# Nanobody design against a CcmA-like protein

The target is the "integral membrane protein CcmA involved in cell shape determination-like protein" from Methanomicrobiales.

Target sequence: MKVYRHGDTYIAPNGSFFDGNVKIDGNFIVPAETHVWGNMVVAGCLELGPGSTVGGSIEAASIVIGHDARIKGPVRVSETATICDNACLHSIRAGGDITLRPGVRIGDVNSAETIFVYGKVTSERLFGRAVKVYGI

Starting nanobody, numbered sequentially rather than by an antibody scheme: EVQLVESGGGLVQAGGSLRLSCAASGSDLGRNVNRWYRQAPGKQRELVASISASGKTDYVDSVKGRFTISRDNAENTLYLQMNSLKPEDTAVYYCWDFSVYSDGRGYWGQGTQVTVSS

Modelled complex:
Amino acid sequence: MKVYRHGDTYIAPNGSFFDGNVKIDGNFIVPAETHVWGNMVVAGCLELGPGSTVGGSIEAASIVIGHDARIKGPVRVSETATICDNACLHSIRAGGDITLRPGVRIGDVNSAETIFVYGKVTSERLFGRAVKVYGI
Amino acid sequence: EVQLVESGGGLVQAGGSLRLSCAASGSDLGRNVNRWYRQAPGKQRELVASISASGKTDYVDSVKGRFTISRDNAENTLYLQMNSLKPEDTAVYYCWDFSVYSDGRGYWGQGTQVTVSS
Repeated sequence: MKVYRHGDTYIAPNGSFFDGNVKIDGNFIVPAETHVWGNMVVAGCLELGPGSTVGGSIEAASIVIGHDARIKGPVRVSETATICDNACLHSIRAGGDITLRPGVRIGDVNSAETIFVYGKVTSERLFGRAVKVYGI
Repeated sequence: EVQLVESGGGLVQAGGSLRLSCAASGSDLGRNVNRWYRQAPGKQRELVASISASGKTDYVDSVKGRFTISRDNAENTLYLQMNSLKPEDTAVYYCWDFSVYSDGRGYWGQGTQVTVSS
């Protein structure tokens, strides 16, 4: 696995491919169109670039999932999550706020805090302390 | 299976103090969001205090400066230190646990009664 390191942040090069599980003891920046076959465990913040795929689950402190990304397994974050336009996820649980952008398709969404829904989102159940919907 | 057991409630005179405990099994509180709620007779259950996975705390205005939420990760126990108690603090107090590693909406304890006499 080839990644660049800057302080506590790890950065995957453009065109990276991970044929297994990924564990990062820090923040992780993944560029667009990156493919991970296995599970991801990121101690800090994960930024998953647009169009990227993850075949397994994701665990992180916080995440930003780029537009049109696809994640086959459950996502679990201890803090906040932002799911950008047209991303497709299995499910998500977060200790903090979850933001769902237009066109997101996802199963169950569970937050200890607020779920923000922007535009048309396809989901199963939304469980949060509050659910706030904007721009239908 | 997540189980939460509250203790430390009882009868206390106004101005007094109590410390509530919530011992957890089946969940590692140090990675979770934890809260204390309370429910007075005839009222809806309300949030009292919250502690995030990173340890950030928050309180309802009516208890700020009087109550302190804390967590002992080694003992896997959540606490509520309640000082300067008032009769309006009389309620059943509930521990709540939310783990991103479980599948439920969050787990509740059975509650412990706090009664503050004037």

Every structure and effect described here comes from a model's predictions, not from measurement.

1. What does Ala53Gly + Ser99Thr + Ser102Arg do to the starting nanobody? Predicted affinity is far lower, so the start remains the working design. Binder Ser99 and Ser102 originally make backbone hydrogen bonds to target Arg93, and Ser102 also to Arg76. Another arginine might be repelled there, but the model cannot place the variant reliably.

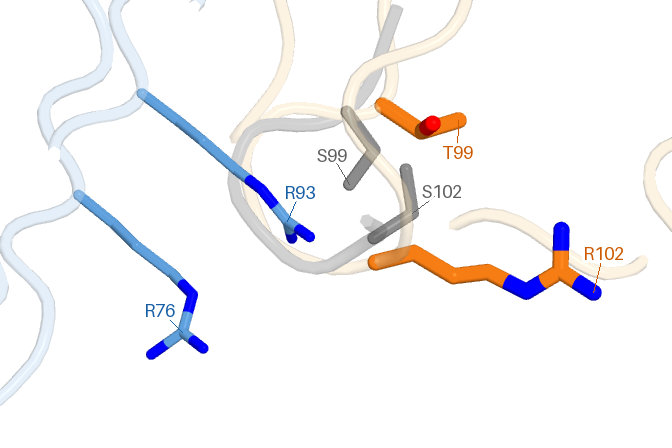
Ser102Arg and Ser99Thr near target Arg76 and Arg93, with old side chains gray, new ones orange and target residues blue. The close-ups each come from a single predicted structure, whose polar contacts are dashed; only those that persist from model to model count as bonds in the text.

2. How does Arg35Asn + Ala53Ser + Val100Thr fare? It is predicted to bind far more weakly, with no dependable placement. Asparagine cannot keep binder Arg35's salt bridge to target Glu113, and threonine adds polarity where binder Val100 rests against target Val77 and Ala94. Either could matter.

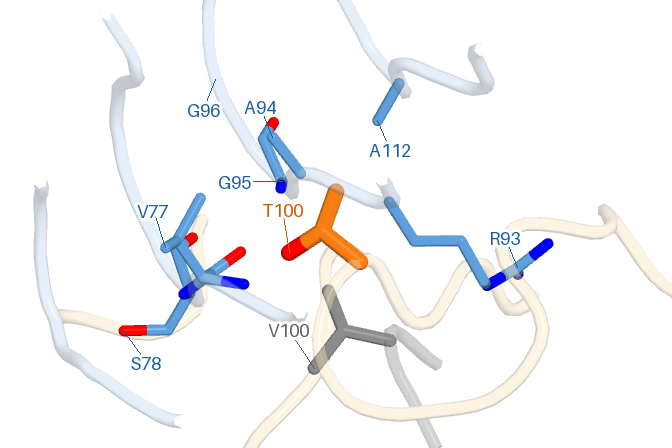
Val100Thr, overlaid on the earlier pose, near target Val77, Arg93 and Ala94.

3. What about Arg35Lys + Ser52Gly + Arg105Tyr? By the model, binding is much less likely, and its geometry is uncertain. Lysine keeps the charge of binder Arg35 but may not reach both target Glu113 and the Ala112 backbone. Binder Arg105's contact with target Phe127 could also suffer.

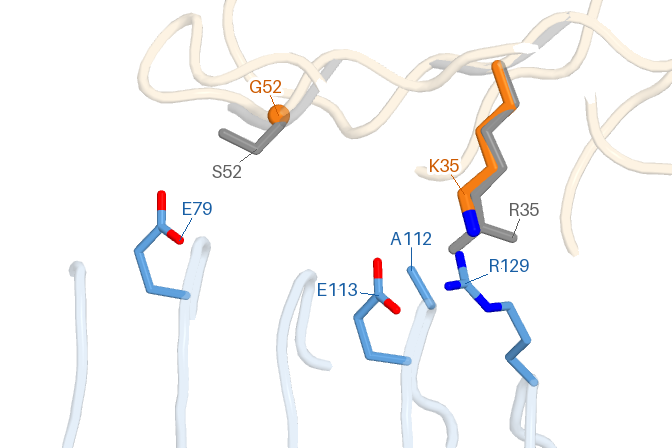
Arg35Lys and Ser52Gly, overlaid on the earlier pose, near target Glu79, Ala112 and Glu113.

4. Does Val100Trp + Asp103Glu + Gly104Gln change the picture? Predicted affinity is much lower, and no clear pose emerges. Tryptophan may be too large for binder Val100's place against target Arg76, Val77, Arg93 and Ala94, while the longer glutamate could disturb binder Asp103's salt bridge to Arg76.

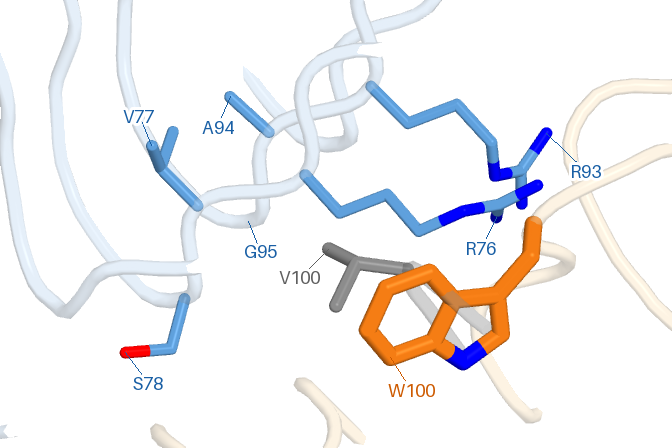
Val100Trp, overlaid on the earlier pose, among target Arg76, Val77, Arg93 and Ala94.

5. What follows from Ser52Asn + Lys56Phe + Val100Leu? This variant is predicted to bind more tightly and becomes the working design. In the binder's CDR2 loop, Asn52 hydrogen-bonds to target Ser78, and Phe56 lies against target Gly44 and Ala61, where lysine had no lasting contact. Such small residues plausibly leave room for a flat ring. Binder Leu100 keeps valine's contacts with target Arg76 and Val77 and reaches Ser78. The nanobody also shifts: its Arg35 trades a hydrogen bond to the target's Ala112 backbone for one to Ser78's, and gains a salt bridge with Glu79. No single replacement can take the credit.

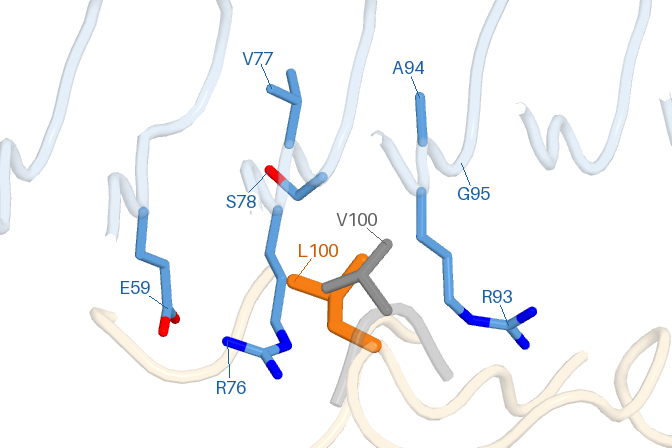
Val100Leu beside target Arg76, Val77 and Ser78.

6. How does the new working design respond to Ser50Gly + Asn52Thr + Phe98Gly? Modelled binding is far weaker, with no trustworthy pose. The glycines remove binder Ser50's hydroxyl, which bonds to target Glu79, and binder Phe98's ring, which covers target Arg93, Ala94, Gly95 and Ala112. Both losses are plausible causes.

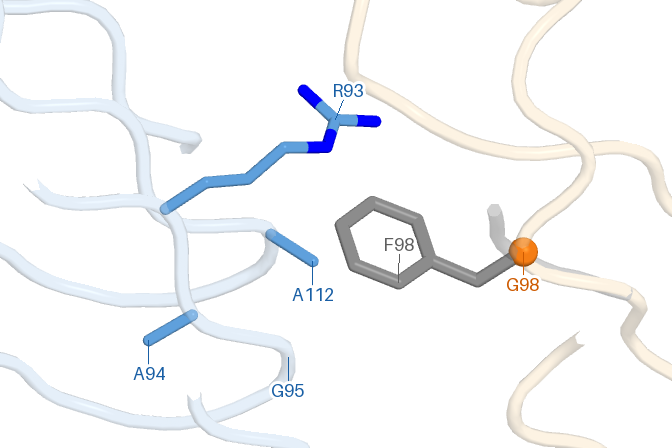
Phe98Gly, overlaid on the earlier pose, near target Arg93, Ala94, Gly95 and Ala112.

7. What happens with Phe56Trp + Phe98Val + Tyr101Asp? The model finds binding much less likely and settles on no arrangement. Valine offers less packing surface than binder Phe98. Binder Tyr101 hydrogen-bonds to target Glu59 and leans on Arg76, so aspartate may lose that packing while bringing like charges together.

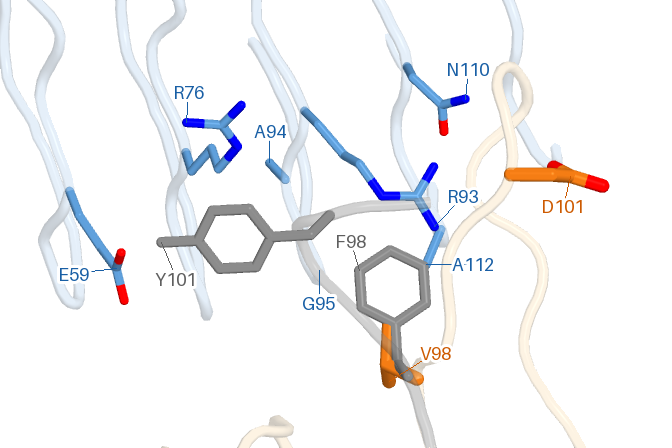
Phe98Val and Tyr101Asp, overlaid on the earlier pose, near target Glu59, Arg76 and Gly95.

8. And Ser50Gly + Ser99Val + Tyr101Trp? Predicted affinity falls steeply, leaving the new contacts uncertain. The binder gives up the Ser50 and Tyr101 hydroxyls, which suggests that their hydrogen bonds to target Glu79 and Glu59 may matter.

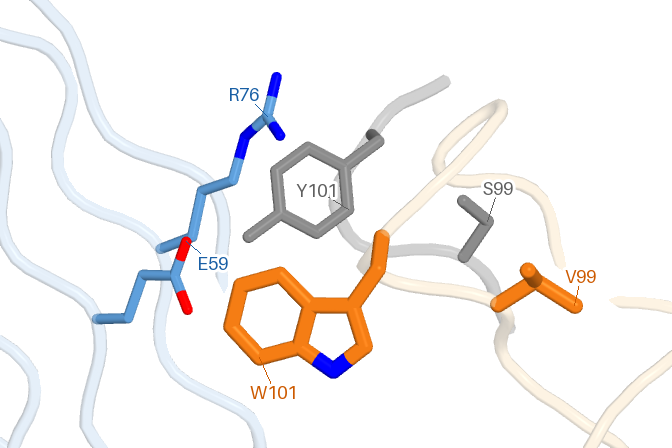
Tyr101Trp and Ser99Val with target Glu59 and Arg76.

9. Does Ser99Asn + Ser102Asp + Asp103Pro make a difference? Predicted affinity is about the same, and the working design stays. Binder positions 99 and 102 still bond to target Arg93 through the backbone, which may explain their tolerance here. Position 103 only grazes the target before and after.

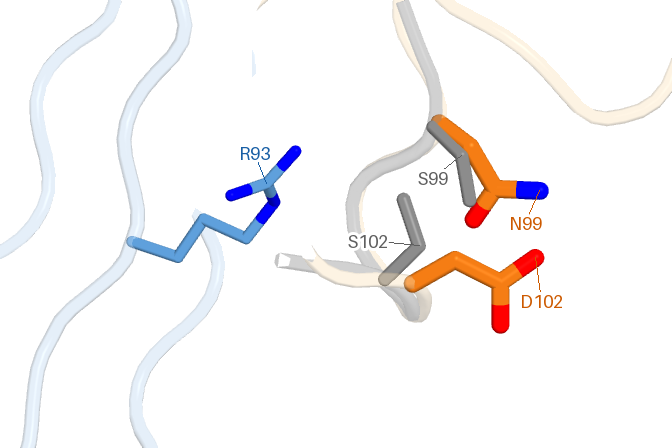
Ser99Asn and Ser102Asp beside target Arg93.

10. What comes of Ser54Thr + Asp58Arg + Gly104Gln? Predicted affinity is higher, and all three replacements are kept. Binder Arg58 forms a salt bridge with target Glu79, where aspartate had no stable contact, so charge pairing may contribute. Binder Thr54 newly brushes target Ala43, and Gln104 keeps glycine's backbone bond to target Arg93.

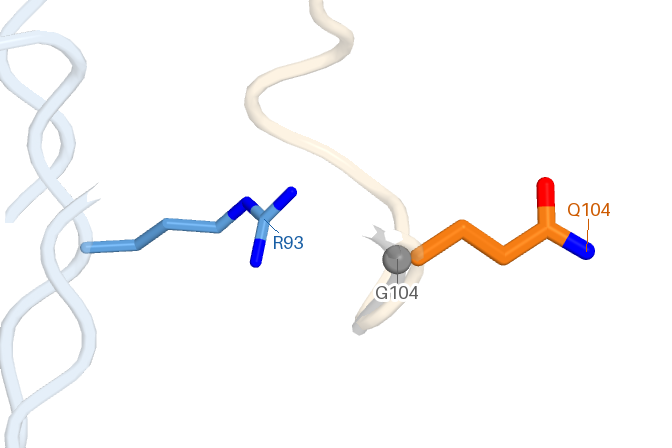
Gly104Gln beside target Arg93.

11. How does Ser50Pro + Phe56Asn + Trp96Phe compare? It is predicted to bind far more weakly and cannot be positioned with confidence. Proline lacks serine's hydroxyl for target Glu79 and may distort the binder's strand. The other replacements shrink the side chains covering target Gly44, Ala61 and Ala112.

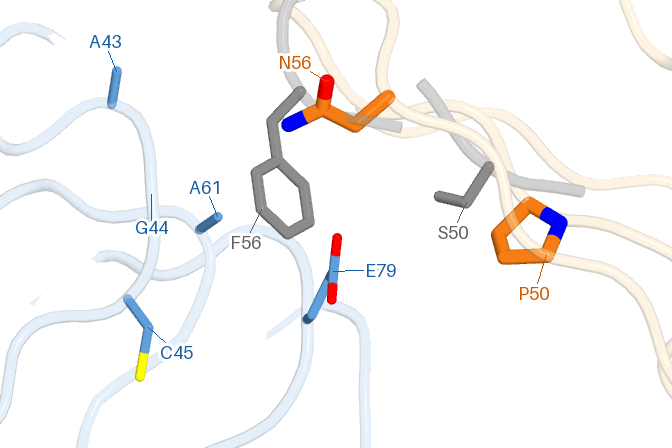
Phe56Asn and Ser50Pro near target Gly44, Ala61 and Glu79.

12. What is the effect of Phe56Leu + Leu100Ile + Ser102Gly? Computed affinity is lower. Binder Leu56 only skims target Ala61, where the ring covered both it and Gly44. Binder Ile100 loses leucine's contact with target Val77, and its backbone bond moves from Arg76 to Arg93. Binder Gly102 retains serine's backbone bond, so poorer packing seems the likelier cause.

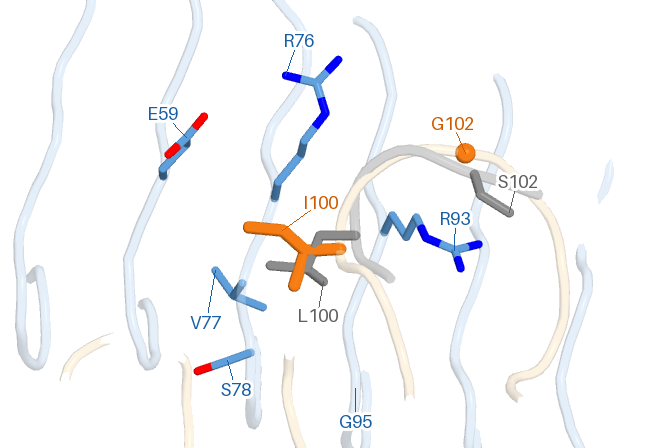
Leu100Ile and Ser102Gly near target Arg76, Val77, Ser78 and Arg93.

13. Where does Phe56Gln + Arg58Lys + Asp103Ser lead? The variant is much less likely to bind, by the model. Binder Gln56 and Ser103 gain backbone hydrogen bonds with target Ala43 and Asn110, but these apparently cannot offset the losses. The ring packing goes, binder Lys58 touches target Glu79 without a salt bridge, and binder Arg35 and Ser50 lose their hydrogen bonds to target Ser78 and Glu79.

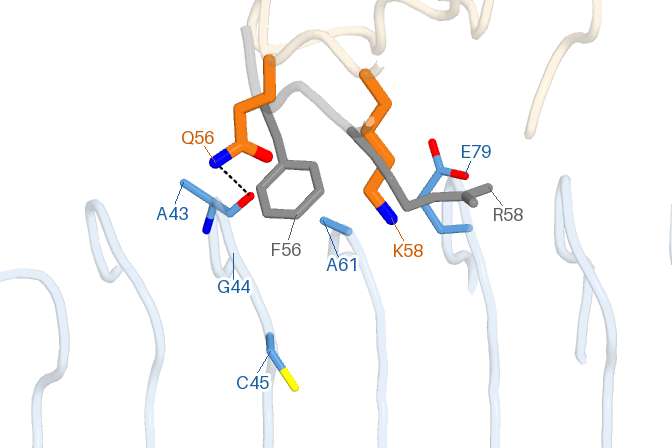
Phe56Gln and Arg58Lys near target Ala43, Gly44, Ala61 and Glu79.

14. What does Phe56Trp + Arg58Lys + Gly106Asp do? Tighter binding is predicted, making this the working design. Binder Trp56 extends the ring contact from target Gly44 and Ala61 to Ala43. Binder Asp106 meets target Ala112 and forms a salt bridge with Arg129, where glycine had no consistent partner. These gains seem to outweigh the salt bridge to target Glu79 that binder Lys58 gives up. They also suggest that Phe56Trp is not the main trouble in variant 7.

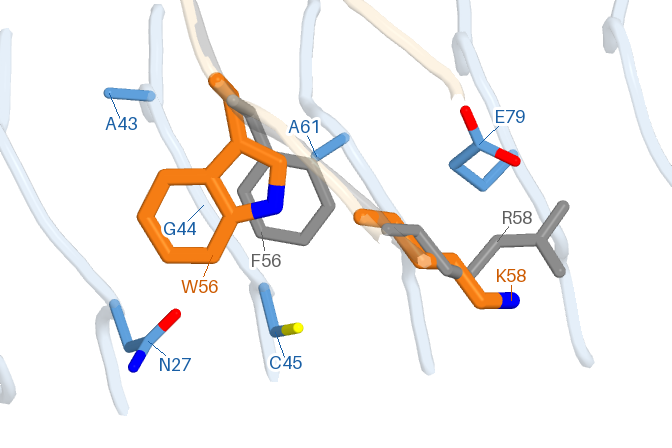
Phe56Trp and Arg58Lys near target Ala43, Gly44, Ala61 and Glu79.

15. How about Thr54Ala + Leu100Lys + Tyr101Phe? Predicted affinity is far lower, with no convincing pose. Lysine would put a positive charge beside target Arg76, where binder Leu100 packs against it, Val77 and Ala94. Phenylalanine keeps tyrosine's ring but cannot make its hydrogen bond to target Glu59. The two effects cannot be separated here.

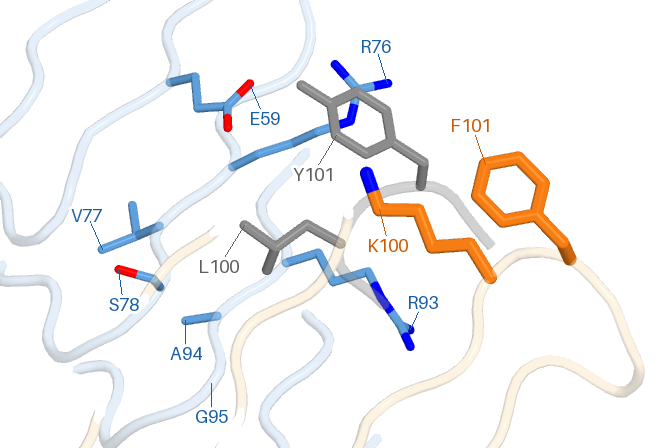
Leu100Lys and Tyr101Phe, overlaid on the earlier pose, near target Glu59, Arg76 and Val77.

16. What results from Ser50Leu + Ser99Gln + Ser102Glu? The variant is predicted to bind more weakly. Binder Leu50 touches target Glu79 without serine's hydrogen bond, and binder Arg35 and Asn52 lose their bonds to target Ser78. Binder positions 99 and 102 keep their backbone bonds to target Arg93, pointing to the disturbed polar network as the probable cause.

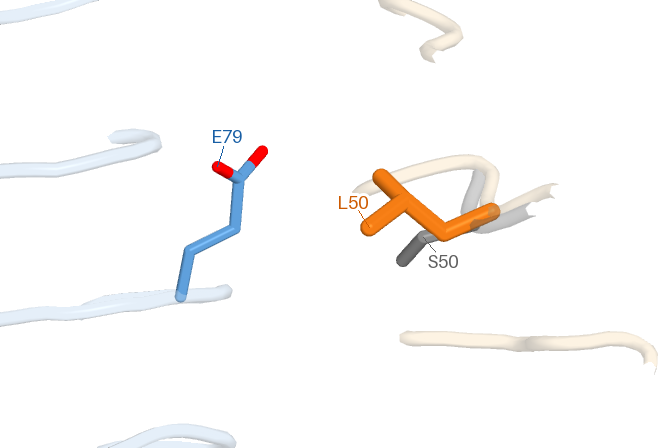
Ser50Leu beside target Glu79.

The best design overall is variant 14, predicted to bind far more tightly than the start, with a confidently modelled interface. It carries Ser52Asn + Ser54Thr + Lys56Trp + Asp58Lys + Val100Leu + Gly104Gln + Gly106Asp.

Final sequence: EVQLVESGGGLVQAGGSLRLSCAASGSDLGRNVNRWYRQAPGKQRELVASINATGWTKYVDSVKGRFTISRDNAENTLYLQMNSLKPEDTAVYYCWDFSLYSDQRDYWGQGTQVTVSS

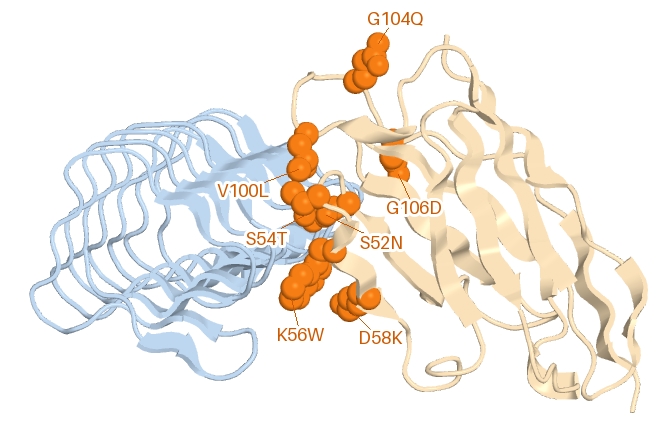
The final complex, with the target pale blue, the binder pale orange and side chains that differ from the start as orange spheres.

For packing, the predictions favor a large aromatic at binder position 56, over target Ala43, Gly44 and Ala61. In CDR3, they favor Trp96 against target Ala112, Phe98 over target Arg93 to Gly95, and a medium-sized hydrophobic residue, Leu100, along target Arg76 to Ser78.

The favored polar contacts join binder Arg35, Tyr37, Ser50 and Asn52 to the target patch of Ser78, Glu79 and Glu113. Binder Tyr101 supplies a hydroxyl for target Glu59, and binder Asp106 a negative charge for target Arg129. Binder positions 99, 102 and 104 hold target Arg93 through the backbone and appear to accept some variety.

Because the replacements come in groups, the cautions are inferences. The predictions argue against losing the rings at binder positions 56 and 98, removing the hydroxyls at 50 and 101, replacing Arg35, or putting a polar, charged or very bulky side chain at 100.